A nanobody against a Sphingobacterium response regulator

The starting design is a nanobody of 114 residues that rests its three binding loops (CDR1, CDR2 and CDR3) and part of its framework against a Sphingobacterium response regulator, or possibly one domain of that protein. Every structure and every shift in binding described here is a computed prediction, with no measurement to confirm it.

Target sequence: MKKRILIIDDKPAIGQLISIYLGNDYETHTVLSAVSAMEWLHNKNTVDLIISDYSMPEMNGFEFLMLLKGNELFKHIPIIFLSGEDSTATRIKLLENGADDFILKPFNPMELRLRINKALK

Starting design: QVQLVESGGGLVQAEGSLRLSCLVSGDISSFDYLGWYRQAPGKQREFVARILGSGSTRYADSVRGRFTISKDNSKKTLYLQMGSLQPEDTAVYYCRLLSKGLYWGQGTQVTVSS

This is the structural model for those sequences.
Amino acid sequence: MKKRILIIDDKPAIGQLISIYLGNDYETHTVLSAVSAMEWLHNKNTVDLIISDYSMPEMNGFEFLMLLKGNELFKHIPIIFLSGEDSTATRIKLLENGADDFILKPFNPMELRLRINKALK
Amino acid sequence: QVQLVESGGGLVQAEGSLRLSCLVSGDISSFDYLGWYRQAPGKQREFVARILGSGSTRYADSVRGRFTISKDNSKKTLYLQMGSLQPEDTAVYYCRLLSKGLYWGQGTQVTVSS
Repeated sequence: MKKRILIIDDKPAIGQLISIYLGNDYETHTVLSAVSAMEWLHNKNTVDLIISDYSMPEMNGFEFLMLLKGNELFKHIPIIFLSGEDSTATRIKLLENGADDFILKPFNPMELRLRINKALK
Repeated sequence: QVQLVESGGGLVQAEGSLRLSCLVSGDISSFDYLGWYRQAPGKQREFVARILGSGSTRYADSVRGRFTISKDNSKKTLYLQMGSLQPEDTAVYYCRLLSKGLYWGQGTQVTVSS
């Protein structure tokens, strides 16, 4: 069975781009906010990996991470963050609190795939 | 089962104030995210404000400086203090809880007359 990846980015074009990069090797679903991600997860959809933007309206990536890791149903799901800003403090904060990886935008498609495969192991 | 019940809506003159309350009842493990949303006639539901379990708050630009979100954990109640109300604030206001589950209230009408 293909691994299922939930993509969270408030810009639909970025979610589509990531889906194109991942091609047929993965099953992808894109939502536009952390709140929509939680709604989708609570509809009993299974997810093997989350790829999330950091800067999002209503709830940013760190706030989403804390909610995810505090939920027994979802805390086991690995999560990779994408960010347009290079902040060592933000990267450390996310990794210290259970994020599996952090990738700076713009990203290389091959690098993204390698980091996804590493997080899925 | 978790329930959210809003109250405090009504008719108010422009430049007036209202305080909305949202009582949370039922079996909940945490208050990770509590928020207010609103829906004006013919428009999509929009974000107003939210408060996290930590006390961290965030507001939509349209209400920043006029509205204040707060909570009282002992009363299991979320509040929205709305000041300097304008006719464009007219909407049904909904509270929302994100925890191990997702919950919406039934809504309370706020009408601001000129």

Residues are numbered sequentially along each chain, not by an antibody scheme. In the binder's CDR1, Asp32 lies against target Leu67, and Tyr33 against target Val35 and Met59. Framework Tyr37 hydrogen-bonds to Glu58, a target loop residue that binder Phe47 and Arg58 also touch. In CDR2, Arg50 bonds to the Glu58 backbone and forms a salt bridge with target Glu63, Leu52 leans on Glu63, and Arg58 bonds to the backbone of target Met56. In CDR3, Arg96 pairs with target Glu39, the Lys100 backbone bonds to target His42, and Leu102 contacts both Glu39 and His42.

Each step makes one or more swaps in the template, meaning the best design so far, and is judged against it.

Step 1. True or false: relative to the template, Arg96Tyr is predicted to favor binding to the target. Result: False; it is predicted to disfavor binding strongly. In CDR3, Arg96 lies along Glu39, on a target helix, and forms a salt bridge with it. With tyrosine there, the binder has no reliable modelled position. A rigid, neutral ring cannot supply the charge pairing, which suggests that this pair helps anchor the starting design.

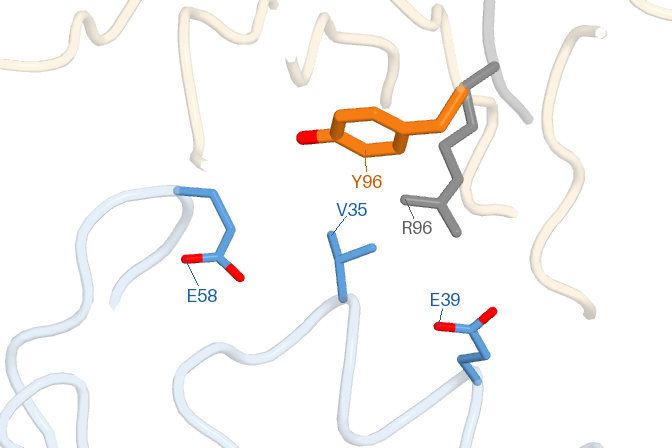
Arg96Tyr beside target Val35, Glu39 and Glu58, with the old side chain in gray, the new one in orange and target residues in blue. Dashes in these pictures mark polar contacts in a single prediction; some don't hold up in repeat predictions, and the text doesn't count them.

Step 2. Would you expect Gly101Phe to destabilise the binder–target complex? Result: Yes, the complex is likely destabilised. Gly101 in CDR3 only grazes target His42, and the phenylalanine variant cannot be placed with confidence. The contacts offer no explanation, though the loop may need glycine's flexibility or lack room for a ring.

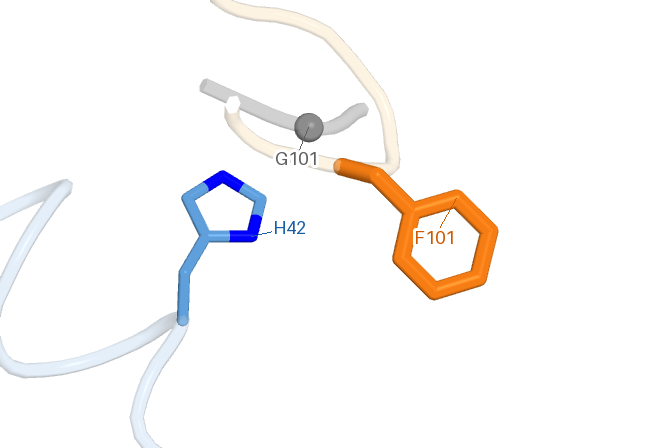
Gly101Phe beside target His42.

Step 3. Tell me what Arg50Ser does to predicted affinity for the target. Result: Raises it. Serine keeps this CDR2 position's hydrogen bond to the target Glu58 backbone but gives up the salt bridge with Glu63. Binder Tyr33 and Tyr37 now press against Glu58, and Leu52 reaches target Met59. Meanwhile Arg58 leaves Glu58, and the Arg96 salt bridge and the Lys100 bond to His42 disappear. In this arrangement, a smaller side chain may let its neighbors settle onto the target loop. Ser50 is carried into the template.

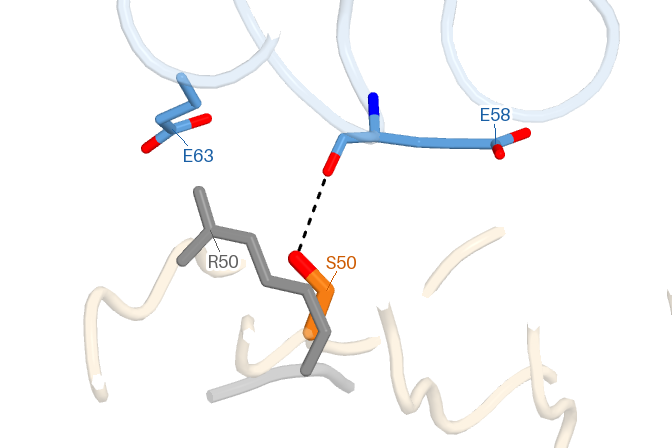
Arg50Ser beside target Glu58 and Glu63.

Step 4. True or false: Lys100Thr would improve predicted binding over the template. Result: False; it is expected to weaken binding. Lysine and threonine alike make only glancing contact with target His42 from this CDR3 position. Binder Arg96 regains its salt bridge with Glu39, while Leu102 loses touch with target Val35. Threonine gains nothing for itself, but these small changes do not clearly explain the decline.

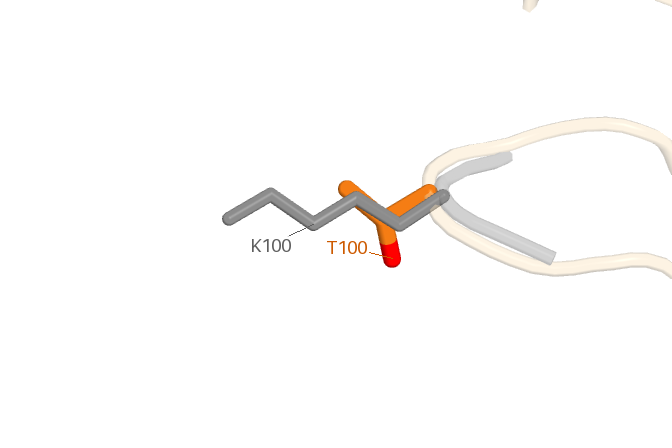
Lys100Thr, with the old binder laid onto the new pose and no target residue close enough to be drawn.

Step 5. Would you expect Leu52Asn to make the complex less stable? Result: No, the complex is likely stabilised. Leu52 in CDR2 rests against target Met59 and Glu63. Asparagine lets go of Met59 but stays against Glu63 and hydrogen-bonds to it. The binder shifts, so that Arg58 moves from Glu63 to Glu58, Arg96 pairs with Glu39 again, and Leu102 leaves Val35. A small amide plausibly suits this acidic patch better than a hydrocarbon does. Asn52 joins Ser50 in the template.

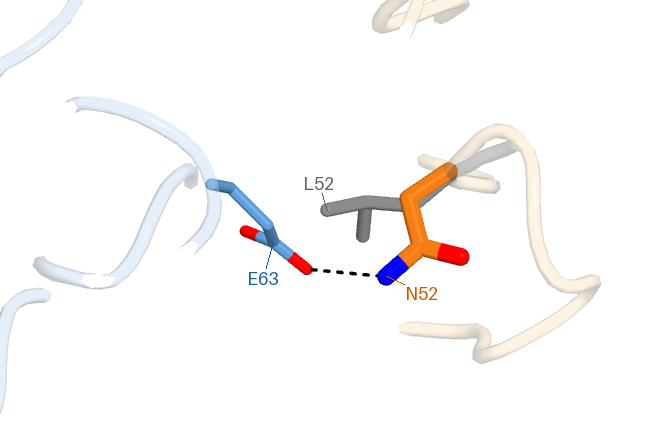
Leu52Asn beside target Glu63, with the old binder laid onto the new pose.

Step 6. Tell me what Lys100Thr does to predicted affinity now that the template has Asn52. Result: Lowers it sharply. In the shifted pose, the Lys100 backbone hydrogen-bonds to target Asn71. Threonine keeps that bond and adds close contact with Gly70 and Asn71. Elsewhere, binder Ser50 loses its bond to the Glu58 backbone, and Leu98 comes away from target Leu67. The better local fit may come at the expense of the rest of the interface.

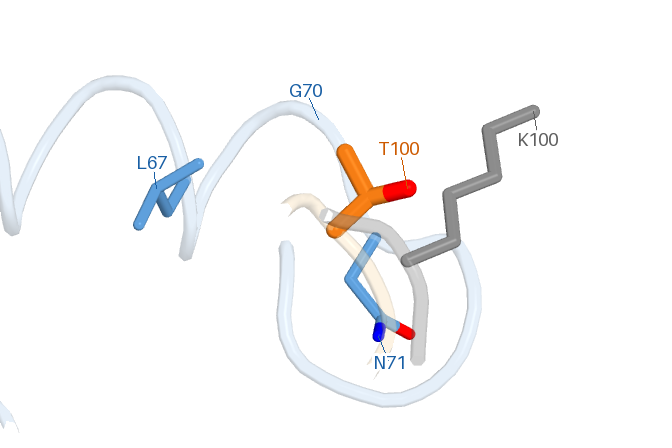
Lys100Thr beside target Leu67, Gly70 and Asn71.

Step 7. True or false: relative to the template, Tyr33Ile is expected to favor binding. Result: False; the prediction is weaker binding. Tyr33 in CDR1 covers target Glu58 and Met59, whereas isoleucine touches Met59 and Glu63. Binder Ser50 again loses its bond to the Glu58 backbone, Asn52 sits less snugly against Glu63, and Leu98 leaves Val35. With these neighbors, the shorter side chain seems to loosen the hold on the target loop.

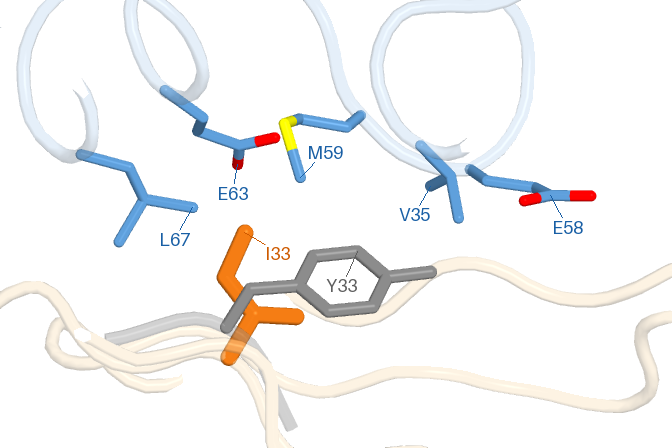
Tyr33Ile among target Val35, Glu58, Met59, Glu63 and Leu67.

Step 8. Would you expect Tyr33Ile, Ser50Arg and Lys100Thr together to destabilise the complex? Result: No, the complex is likely stabilised, and by a wide margin. Ile33 keeps both of tyrosine's partners, target Glu58 and Met59. Arg50 lies against Val35 and forms a salt bridge with Glu58, where in the starting design it paired with Glu63. Thr100 keeps the backbone bond to Asn71 and nestles against Leu67, Gly70 and Asn71. Binder Asn52 leaves Glu63 and takes over the bond to the Glu58 backbone, Phe31 settles onto Glu63 and Leu67, and Phe47 leaves Glu58.

Two of these swaps were setbacks when made singly in the same template, and Ser50Arg was not tried alone there, so no one swap can take the credit. They may work together, with the smaller Ile33 leaving room for arginine to lie differently. All three enter the template.

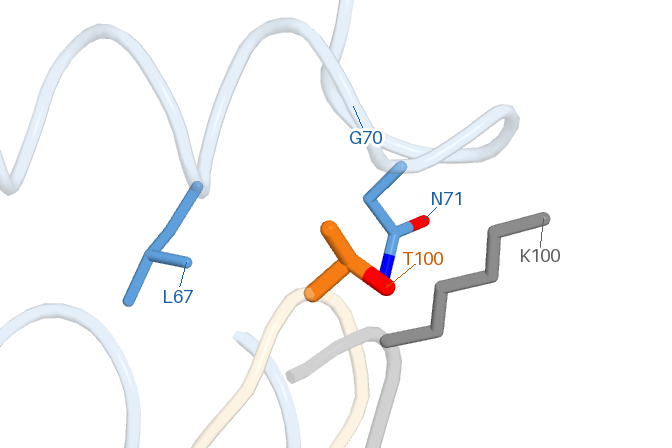
Lys100Thr beside target Leu67, Gly70 and Asn71.

Step 9. Tell me what Leu102His does to the expected affinity. Result: Lowers it greatly. Both side chains lie against target His42 from CDR3. Although binder Arg50 gains contact with Glu58, Phe31 loses target Phe62, Ile33 loses Glu58, and Arg96 no longer lies closely along Glu39. A flat, polar ring may seat less well on His42 than leucine does, disturbing contacts farther away.

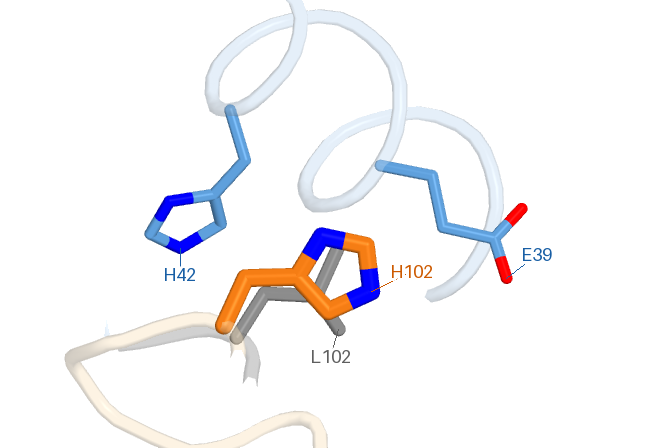
Leu102His beside target Glu39 and His42.

Step 10. True or false: Asn52Ile would strengthen modelled binding relative to the template. Result: False; modelled binding is much weaker. Asn52 hydrogen-bonds to the target Glu58 backbone, while isoleucine merely touches that residue. Binder Ile33 trades Glu58 for Val35, Leu98 trades Val35 for His42, and Phe31 loses Phe62. As with the earlier leucine, a hydrocarbon side chain seems a poor match for this polar spot.

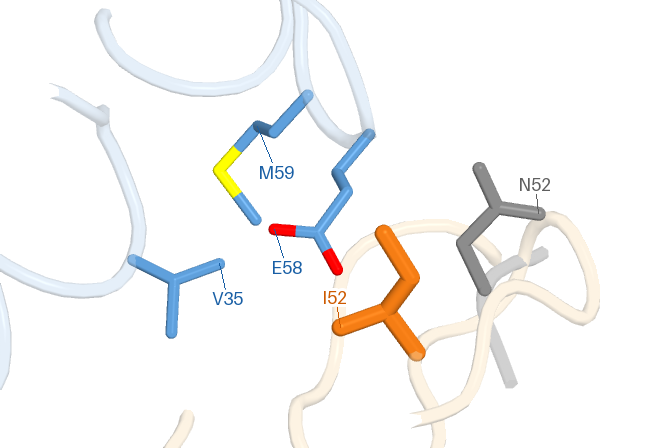
Asn52Ile beside target Val35, Glu58 and Met59.

Step 11. Would you expect Leu98Tyr to destabilise the complex? Result: Yes, the complex is likely much less stable. Leu98 in CDR3 fits against Val35 and Met38 on a target helix. Tyrosine keeps Val35 but exchanges Met38 for Met59, and the binder shifts. Framework Tyr37 and Phe47 pick up Glu58, and Ile33 slides from Glu58 to Glu63, while Phe31 loses Phe62 and Glu63. The ring is probably too large to use this hydrophobic patch without displacing CDR1.

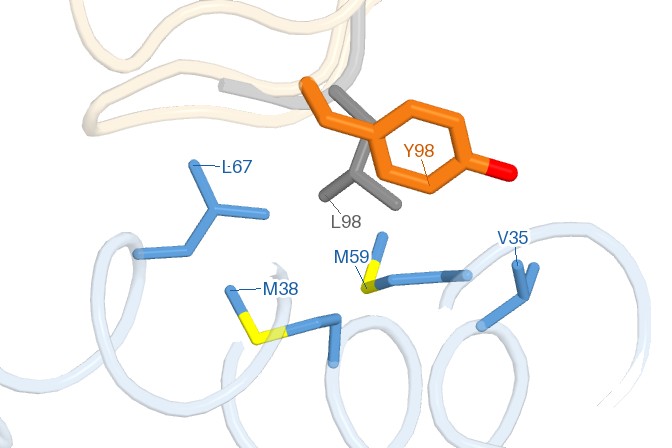
Leu98Tyr among target Val35, Met38, Met59 and Leu67.

Step 12. Tell me what Arg50Tyr, Asn52Glu and Ser99Gly together do to predicted affinity. Result: They lower it steeply. In the template, Arg50 touches target Val35 and pairs with Glu58, Asn52 bonds to the Glu58 backbone, and Ser99 just brushes Met38 and Leu67. The variant has no dependable modelled arrangement. Removing a positive charge and adding a negative one near Glu58 and Glu63 is a plausible cause, but the three effects cannot be separated.

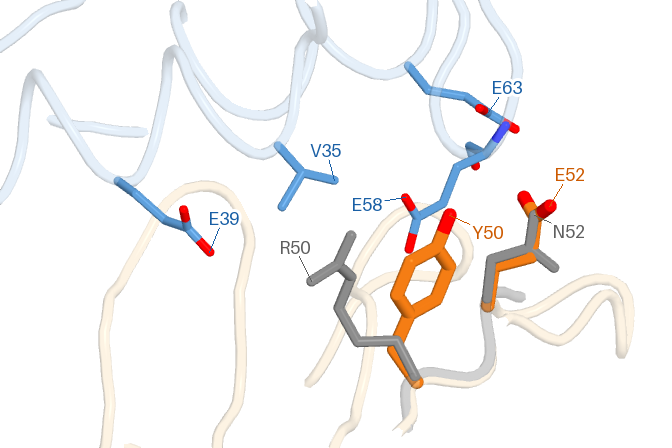
Arg50Tyr and Asn52Glu near target Val35, Glu39, Glu58 and Glu63, with the variant laid onto the earlier design's pose.

Step 13. True or false: relative to the template, Asn52Arg is predicted to favor binding. Result: False; it is predicted to disfavor binding heavily. Arginine keeps the bond to the target Glu58 backbone, lies against that residue and adds a salt bridge with Glu63. However, binder Phe31 loses Phe62 and Leu67. The long side chain may crowd Phe31, and the new charge pair apparently does not repay the lost hydrophobic contact.

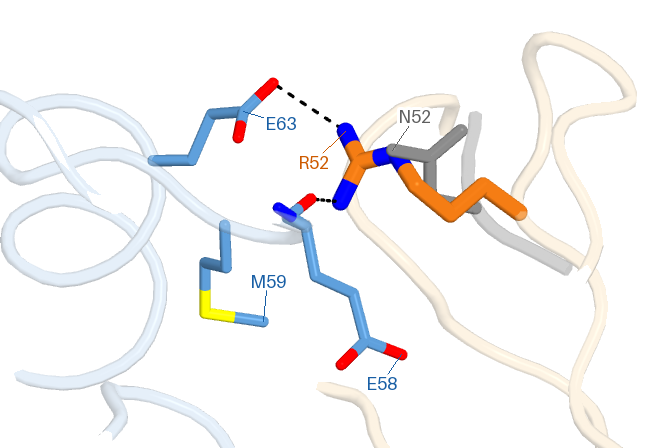
Asn52Arg beside target Glu58, Met59 and Glu63.

Step 14. Would you expect Arg50His to leave the complex less stable? Result: Yes, the complex is likely destabilised. Histidine touches target Glu58 and hydrogen-bonds to it, but lacks arginine's salt bridge and its contact with Val35. No other contacts change, which suggests that arginine's charge and reach matter in this template, even though serine did better in the starting design.

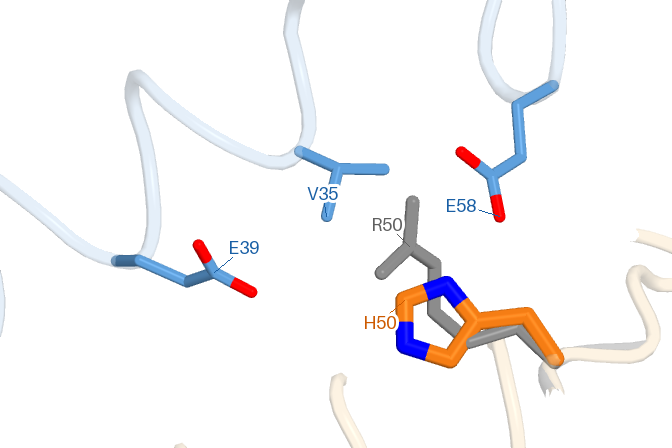
Arg50His beside target Val35, Glu39 and Glu58.

Step 15. Tell me what Asp32Trp, Arg50Leu and Thr100His together do to computed affinity. Result: They lower it substantially. Asp32 skims target Leu67, whereas tryptophan finds no lasting partner. Leu50 touches Glu58 but loses the salt bridge and Val35. His100 makes backbone bonds to His42 and Asn71 without threonine's close fit against Leu67, Gly70 and Asn71. The binder shifts: Ile33 moves from Glu58 to Glu63 and Leu67, Phe47 gains Glu58, Phe31 loses Phe62, and Asn52 loses its hydrogen bond. The lost charge pair may contribute, as in step 14, but no single swap can be blamed.

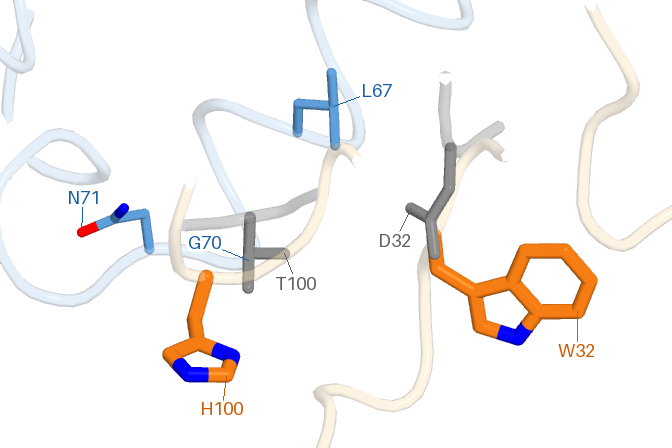
Thr100His and Asp32Trp, shown with target Leu67, Gly70 and Asn71.

Step 16. True or false: Asp32Glu would favor predicted binding relative to the template. Result: False; binding is expected to be far weaker. Aspartate has only a slight contact with target Leu67, and glutamate has no consistent one. Its CDR1 neighbors both suffer, with Phe31 losing Leu67 and Ile33 losing Glu58. Since the charge is unchanged, the shorter side chain may matter for holding the loop in shape.

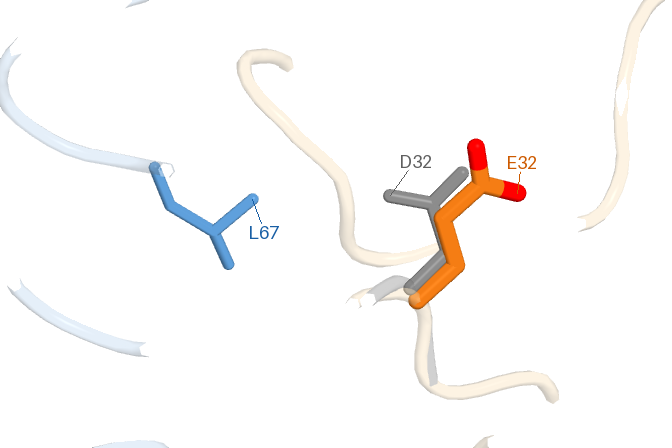
Asp32Glu beside target Leu67.

The best design overall is the template from step 8. It differs from the start by Tyr33Ile, Leu52Asn and Lys100Thr, with position 50 back at arginine. It is predicted to bind far better than the starting design, and its interface is modelled with confidence.

Final design: QVQLVESGGGLVQAEGSLRLSCLVSGDISSFDILGWYRQAPGKQREFVARINGSGSTRYADSVRGRFTISKDNSKKTLYLQMGSLQPEDTAVYYCRLLSTGLYWGQGTQVTVSS

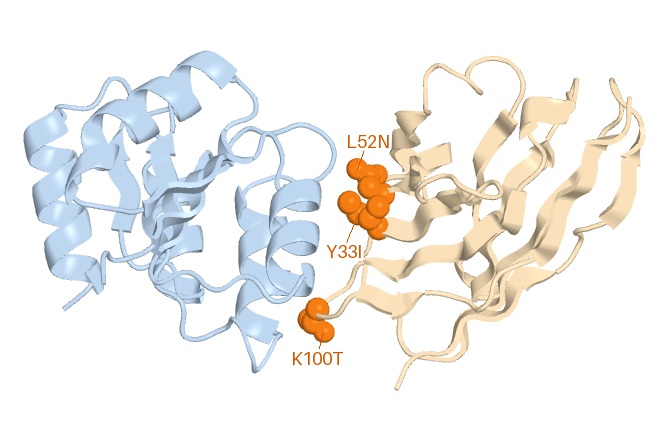
The whole final complex, with the target in pale blue, the binder in pale orange and the side chains that differ from the start as orange spheres.

For this target, the predictions favor a binder that combines positive charges at Glu39 and Glu58 with closely fitted hydrophobic contacts. Binder Arg96 pairs with Glu39, which also takes a hydrogen bond from Tyr37, while Arg50 and Arg58 pair with Glu58. Position 52 does best with a small, neutral amide that can bond to the Glu58 backbone. Aromatic Phe31 covers target Phe62, Glu63, Met66 and Leu67; it was never swapped, but many setbacks came with a loss of its contacts. Leucine suits position 98, against Val35 and Met38, and position 102, against His42. Compact Ile33, on Glu58 and Met59, and Thr100, on Leu67, Gly70 and Asn71, are favored only as a set with Arg50.

The predictions argue against rings in place of Arg96, Leu98, Gly101 or Leu102, against a hydrocarbon or a long, charged side chain at 52, and against lengthening Asp32. They also argue against giving up Arg50 once it pairs with Glu58, or adding a local contact that pulls CDR1 off the target.